# Reading a helix-turn-helix surface, one antibody change at a time

The target is a helix-turn-helix protein from Bacteroidota, and the sequence shown may be only one domain of it.

Target sequence: MKEISSEEKRLLINLANRIKSLRIEKGYSNYEHFANDSGISRTQYGRYEQGDNLKFLTLCKVLDGLGITLKEFFSEGFDH

Starting antibody, heavy and light variable domains, each numbered straight along its own chain: VH: EVQLVESGGGLVQPDGSLRLSCAVSGYSISSGHDLNWIRQAPGKGLEWVASVGALGGAYYNPSVKGRITISRDDSKNTFYLQMNSLRAEDTAVYYCAREYGDDDAIFFDVWGQGTLVTVSS VL: DIQLTQSPSSLSASVGDRVTITCRASQSVSVDGNNWLNWYQQKPGKAPKLLIYAASSLQSGVPSRFSGSGSGTDFTLTISSLQPEDFATYYCQQEYAYPLTFGQGTKVEIK

Every structure and every verdict on binding below comes from a computational model; nothing here was measured in a laboratory.

## The first loops of the two chains

The first candidate carries light V31N. In the starting design, light V31 sits in the light chain's first loop and packs against G39 and S41 of the target. The change is predicted to be harmless, with no clear gain or loss, so the starting design stays the best so far. Light N31 still packs on S41, and its side chain now hydrogen-bonds to the backbone of G39. A polar contact probably makes up for the lost nonpolar one.

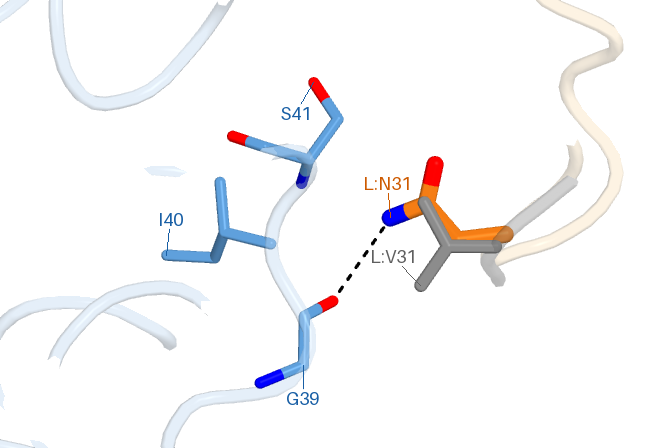
Light V31N beside target residues G39, I40 and S41, with the old side chain in gray, the new one in orange and the target's residues in blue. Only one of the repeated predictions is pictured each time, with dashes for its possible hydrogen bonds; the description keeps to bonds found in a majority of the models.

Next comes heavy S31H, in the heavy chain's first loop, where the serine packs on target E3. This change is tolerated in the model: it ranks about level with the starting design and is not carried forward. Heavy H31 hydrogen-bonds to E3 and to the backbone of I4, and packs on I4. These extra contacts bring no clear predicted benefit, and the contacts alone don't say why.

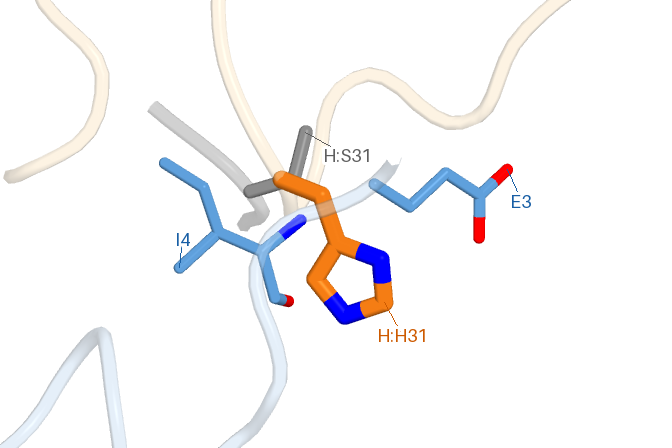
Heavy S31H beside target residues E3 and I4.

Three positions along the same loop, heavy D34R replaces an acid that lies close to the target's D52, another acid. The modelled interaction gets much stronger, and this candidate becomes the best design so far. Heavy R34 forms a salt bridge with D52, hydrogen-bonds to Q50 and packs on D52 and R47. It does sit near the positive charge of R47, and heavy Y100 loses its packing on M1. The likely reason for the gain is simple: a repulsion between like charges has become an attraction between opposite ones.

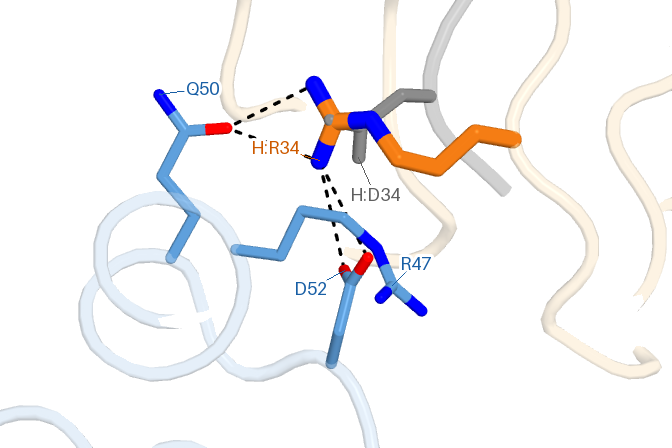
Heavy D34R beside target residues R47, Q50 and D52.

## The heavy chain's third loop and the light chain's side of the interface

Heavy D103K is tried in the heavy chain's third loop. Heavy D103 is a busy residue: its side chain hydrogen-bonds to Y48, T58 and the backbone of K55, its own backbone hydrogen-bonds to Q44, and it packs on L54, K55 and T58. The change is predicted to be severely damaging, and the best design so far stays as it was. The model can no longer place the complex with confidence, so there are no new contacts to interpret. A positive side chain facing the target's K55 is a plausible cause.

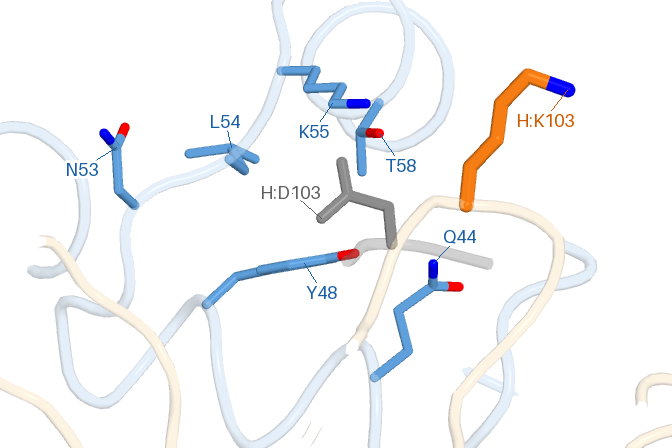
Heavy D103K beside target residues Q44, Y48, N53, L54, K55 and T58.

Light A97S is a small change in the light chain's third loop, where the alanine packs on R42. In silico it neither outperforms nor underperforms the best design so far, which is kept. Light S97 still packs on R42, although neighboring light Y96 loses a backbone hydrogen bond to T43. Serine is nearly as small as alanine, which probably explains how little changes.

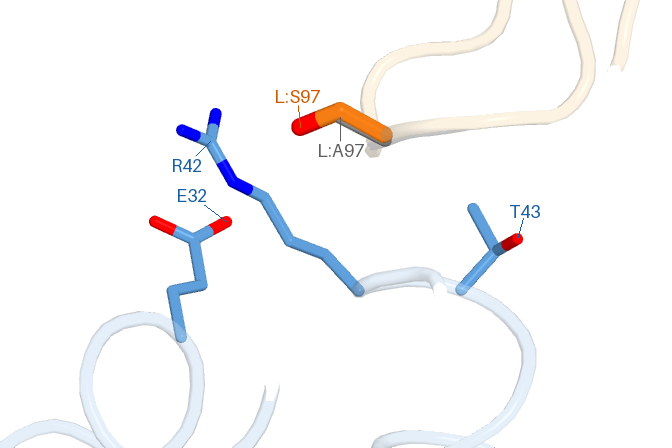
Light A97S beside target residues E32, R42 and T43.

Light W36F returns to the light chain's first loop, where the tryptophan packs on S41 and Q44. The predicted effect is neutral, and the change is not kept. Light F36 holds on to S41 but no longer packs on Q44. Both side chains are aromatic and largely nonpolar, so the smaller ring may do much the same job.

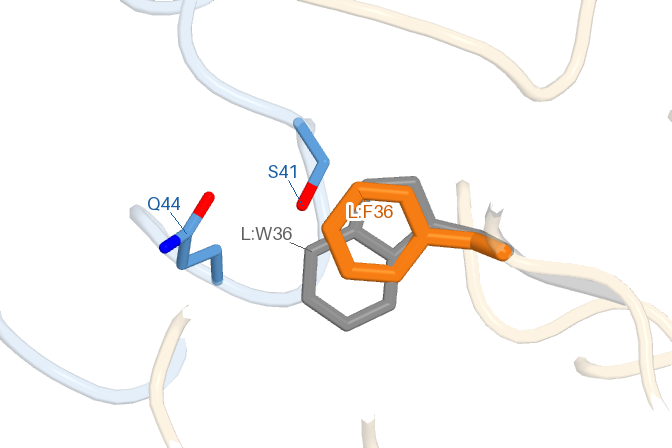
Light W36F beside target residues S41 and Q44.

## The heavy chain's second loop meets the light chain

Heavy G53R puts a long, charged side chain where a glycine had only a marginal contact with D52. The modelled interaction gets much weaker, so the change is dropped. Heavy R53 packs on Q50 but lies near R47, a like charge. Elsewhere, heavy R34 loses its hydrogen bond to Q50, and heavy S30 loses its contacts with E3 and I4. Adding positive charge close to R47 is a likely part of the problem.

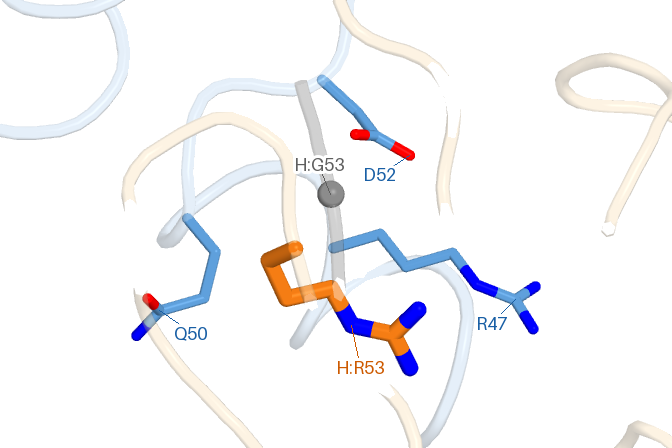
Heavy G53R beside target residues R47, Q50 and D52.

Light V31W revisits the valine that packs on G39 and S41, this time with a large aromatic side chain. It badly underperforms the best design so far in silico, and is left behind. Yet light W31 packs on G39, I40, S41 and K61, and hydrogen-bonds to the backbone of G39. On paper that is a richer set of contacts, so the contacts do not explain the predicted loss.

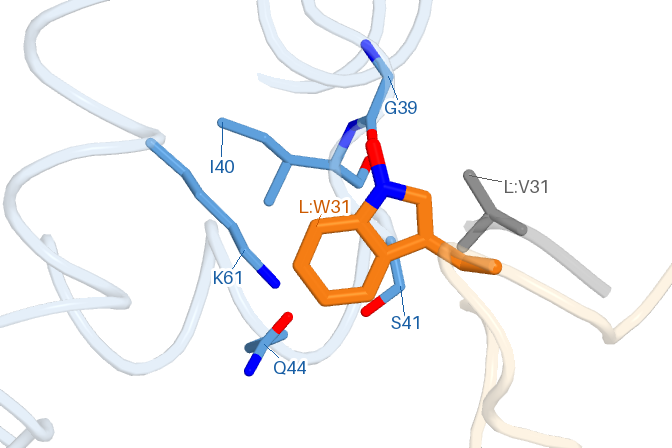
Light V31W beside target residues G39, I40, S41, Q44 and K61.

Light Y96D changes the center of the light chain's third loop. Light Y96 packs on S41 and R42, while its backbone hydrogen-bonds to R42 and T43. The change is predicted to be helpful, a plain improvement, and the candidate becomes the best design so far. Light D96 keeps backbone hydrogen bonds to R42 and T43, adds side-chain and backbone hydrogen bonds to S41, and forms a salt bridge with R42. Heavy I106 loses its packing on R47. Either the new negative charge or simply a smaller side chain could account for the gain; this comparison cannot separate them.

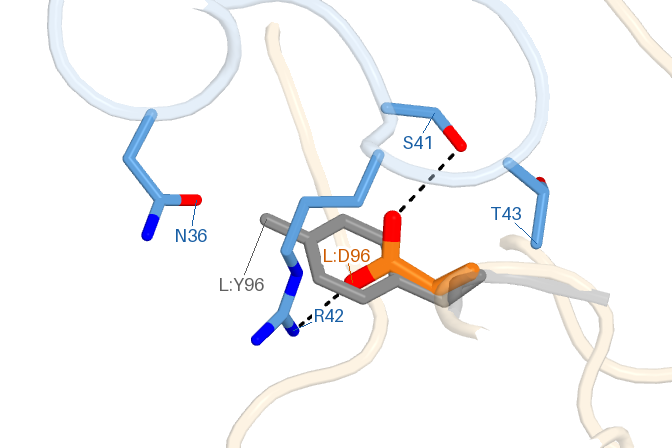
Light Y96D beside target residues N36, S41, R42 and T43.

Two changes arrive together in the following candidate: heavy Y59D and light V31T. Heavy Y59, in the second loop, packs on G46 and Q50 and hydrogen-bonds to the backbone of G46; light V31 packs on G39, I40 and S41. The pair is predicted to be very harmful, and neither change is carried forward. Heavy D59 keeps only a hydrogen bond to Q50, and light T31 still packs on I40 and S41. Heavy A58 and heavy D103 each lose a hydrogen bond as well. Losing the tyrosine's aromatic surface may matter, but the two changes were not tested apart here.

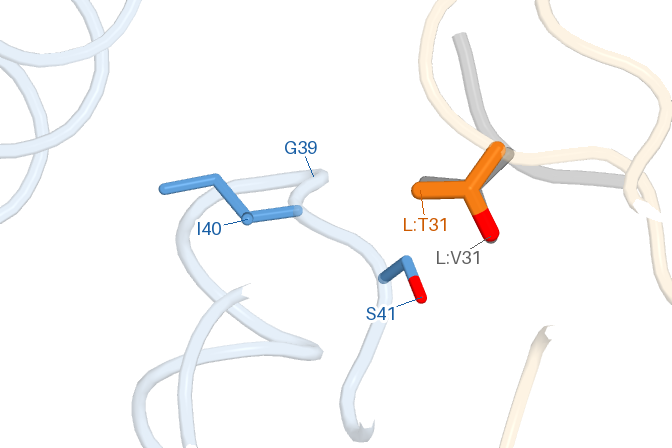
Light V31T, one of this candidate's two changes, beside target residues G39, I40 and S41.

Another pair follows: heavy A54I and light W36H. Heavy A54 makes only slight contact with I4 and D52, and light W36 packs on S41 and Q44. Together they are predicted to be advantageous, a plain step up, and both enter the best design so far. Heavy I54 packs on K9, while light H36 keeps S41 and gives up Q44. In the heavy chain's third loop, D102 gains a backbone hydrogen bond to Q44, D103 packs on Y48, and I106 packs on R47 again. The larger nonpolar side chain at heavy 54 may contribute, but the credit belongs to the pair.

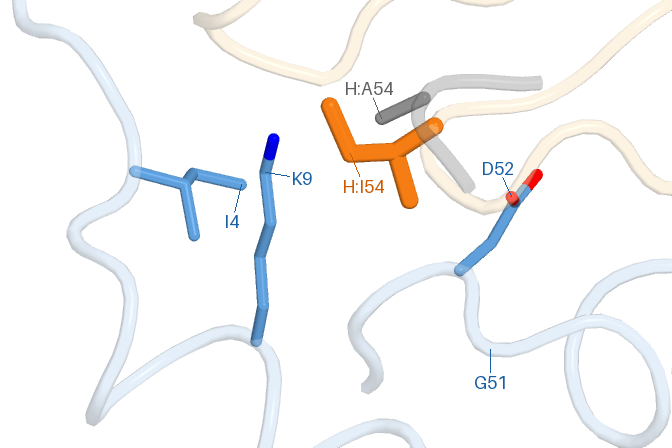
Heavy A54I, one of this candidate's two changes, beside target residues I4, K9, G51 and D52.

## The third loops of both chains

Light Y98T trims a tyrosine that packs on T43 and also hydrogen-bonds to it through its backbone. The candidate underperforms in silico, clearly though not drastically, and is set aside. Light T98 keeps the backbone hydrogen bond but loses the packing. Across the interface, heavy I106 no longer packs on R47. The missing aromatic surface is the likeliest cause.

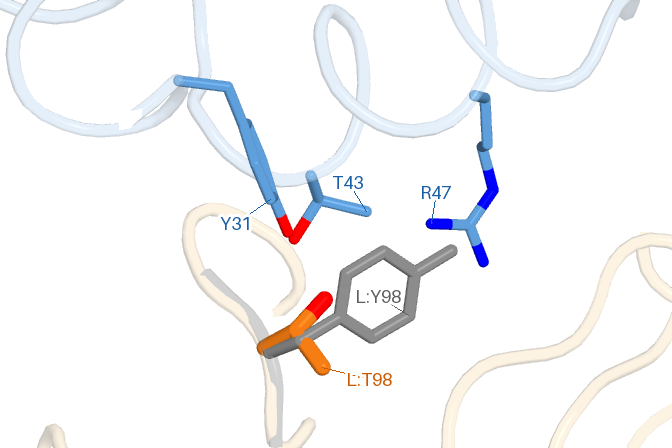
Light Y98T beside target residues Y31, T43 and R47.

Heavy D103A strips back the residue whose side chain hydrogen-bonds to Y48, T58 and the backbone of K55, and which now packs on Y48, L54, K55 and T58. The change is predicted to be damaging, a plain loss, and the best design so far is unchanged. Only the backbone hydrogen bond to Q44 survives. Alanine is probably too small to replace what the aspartate's side chain was doing.

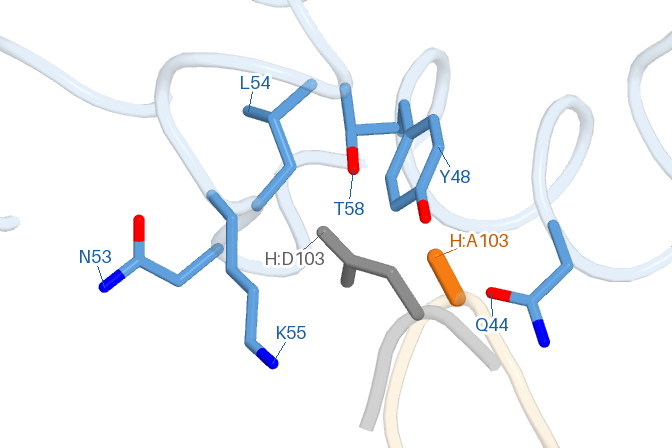
Heavy D103A beside target residues Q44, Y48, N53, L54, K55 and T58.

Heavy D103E comes paired with light L100S. The glutamate keeps the negative charge of heavy D103 on a longer side chain; light L100 has only a marginal contact with T43. The modelled interaction gets weaker, again plainly, and neither change is kept. Heavy E103 forms a salt bridge with K55, packs on it and retains the backbone hydrogen bond to Q44, but loses its contacts with Y48, L54 and T58. Light S100 has no lasting contact with the target. The lost hydrogen bonds at heavy 103 may explain the drop, though the pairing leaves this unproven.

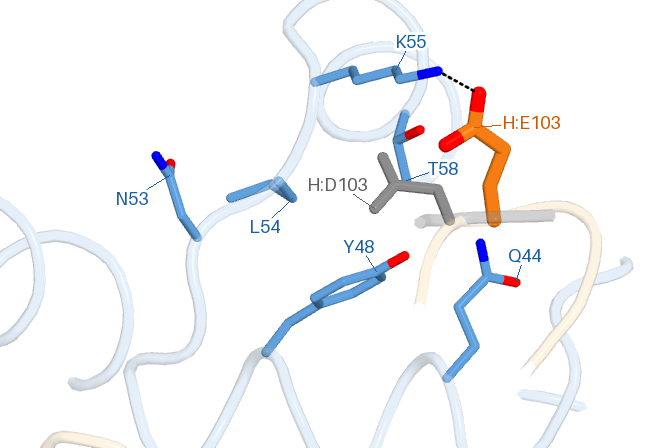
Heavy D103E, one of this candidate's two changes, beside target residues Q44, Y48, N53, L54, K55 and T58.

Heavy I106Y enlarges a nonpolar residue that packs on R47. It is predicted to be harmful, to a plain degree, and is not adopted. Heavy Y106 packs on both R47 and Q44, so its own contacts do not explain the loss. The cost may lie elsewhere: heavy D103 stops packing on Y48, heavy S28 stops packing on E3, and heavy R34 again sits close to R47.

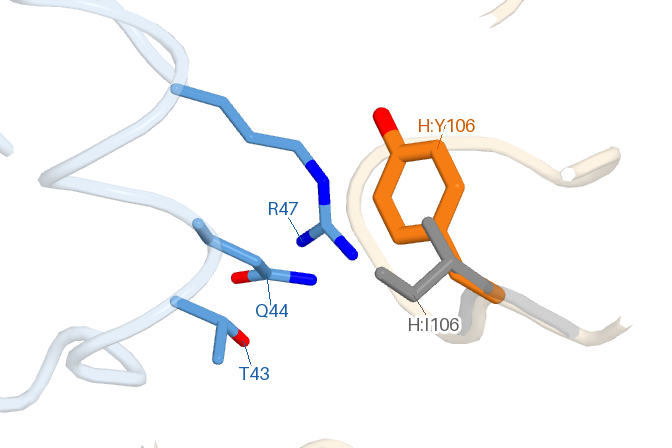
Heavy I106Y beside target residues T43, Q44 and R47.

Light D96A tests the aspartate that forms a salt bridge with R42 and hydrogen-bonds to S41. The change is tolerated in the model, with no clear difference, and the aspartate stays. Light A96 loses the salt bridge and the contacts with S41, but its backbone still hydrogen-bonds to R42 and T43. The charge therefore looks dispensable here, and a compact side chain may be what matters more.

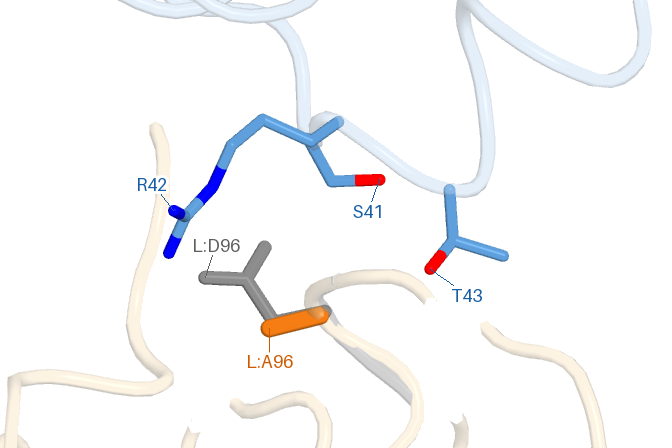
Light D96A beside target residues S41, R42 and T43.

Heavy D103Y swaps the same well-connected aspartate for a large aromatic residue. It is predicted to be harmless, ranking about level with the best design so far, which is retained. Heavy Y103 loses the side-chain hydrogen bonds to Y48, T58 and K55, but packs on T58 and K61 and keeps its backbone hydrogen bond to Q44. Its broad aromatic surface may offset the lost polar contacts. Heavy H33 also stops packing on M1.

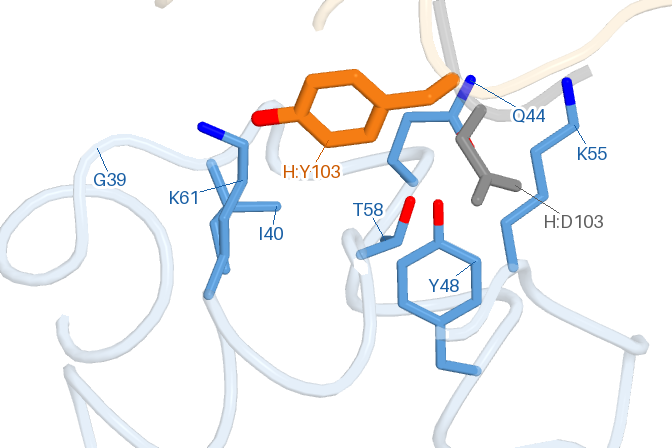
Heavy D103Y beside target residues G39, I40, Q44, Y48, K55, T58 and K61.

## The resulting design

The overall best design carries heavy D34R, light Y96D, heavy A54I and light W36H. Its modelled interaction is far stronger than that of the starting antibody, and the model is confident in the predicted interface.

Best design, heavy and light variable domains: VH: EVQLVESGGGLVQPDGSLRLSCAVSGYSISSGHRLNWIRQAPGKGLEWVASVGILGGAYYNPSVKGRITISRDDSKNTFYLQMNSLRAEDTAVYYCAREYGDDDAIFFDVWGQGTLVTVSS VL: DIQLTQSPSSLSASVGDRVTITCRASQSVSVDGNNHLNWYQQKPGKAPKLLIYAASSLQSGVPSRFSGSGSGTDFTLTISSLQPEDFATYYCQQEDAYPLTFGQGTKVEIK

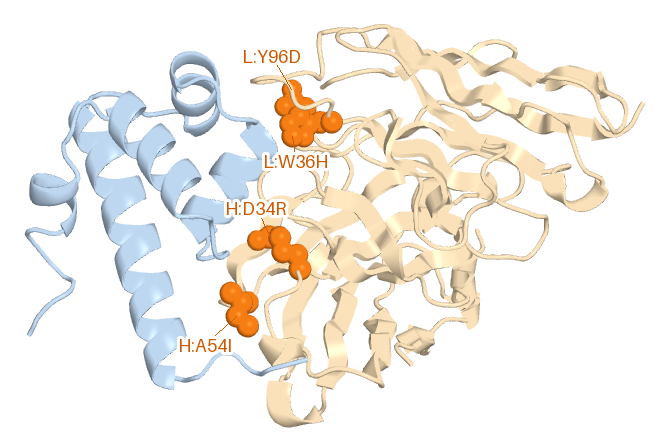
The whole complex, with the target in pale blue, the antibody in pale orange and the side chains that differ from the start as orange spheres.

## What this target wants from a binder

The predictions favor matching charge to each part of the surface. Near the target's D52 and Q50, a positive side chain at heavy 34 is strongly preferred to a negative one. That preference does not extend to heavy 53, where arginine comes close to R47 and is predicted to be very damaging; glycine is the better choice there.

Heavy 103 carries much of the interface, facing Y48, K55 and T58. Aspartate works through hydrogen bonds, and tyrosine appears to be a workable aromatic alternative. The predictions argue against lysine most strongly, and against alanine as well. Glutamate also looks unfavorable, though it was tried only alongside light L100S.

On the light chain, position 96 favors a small side chain over tyrosine, and the model shows no clear preference between aspartate and alanine. Position 98 favors tyrosine against T43 over threonine. Light 31 accepts valine or asparagine, but tryptophan is best avoided.

Heavy 106 favors isoleucine over tyrosine against R47. Isoleucine at heavy 54 with histidine at light 36 is a favorable pair whose separate contributions remain unknown. Keeping tyrosine at heavy 59 is prudent, although its replacement was tested only with a second change. Heavy 31 and light 97 tolerate the modest changes tried, so they offer freedom more than an obvious route to improvement.

The broader lesson is that more contacts do not guarantee a better prediction. What the model favors is a side chain whose charge and size suit its immediate surroundings without costing the contacts around it.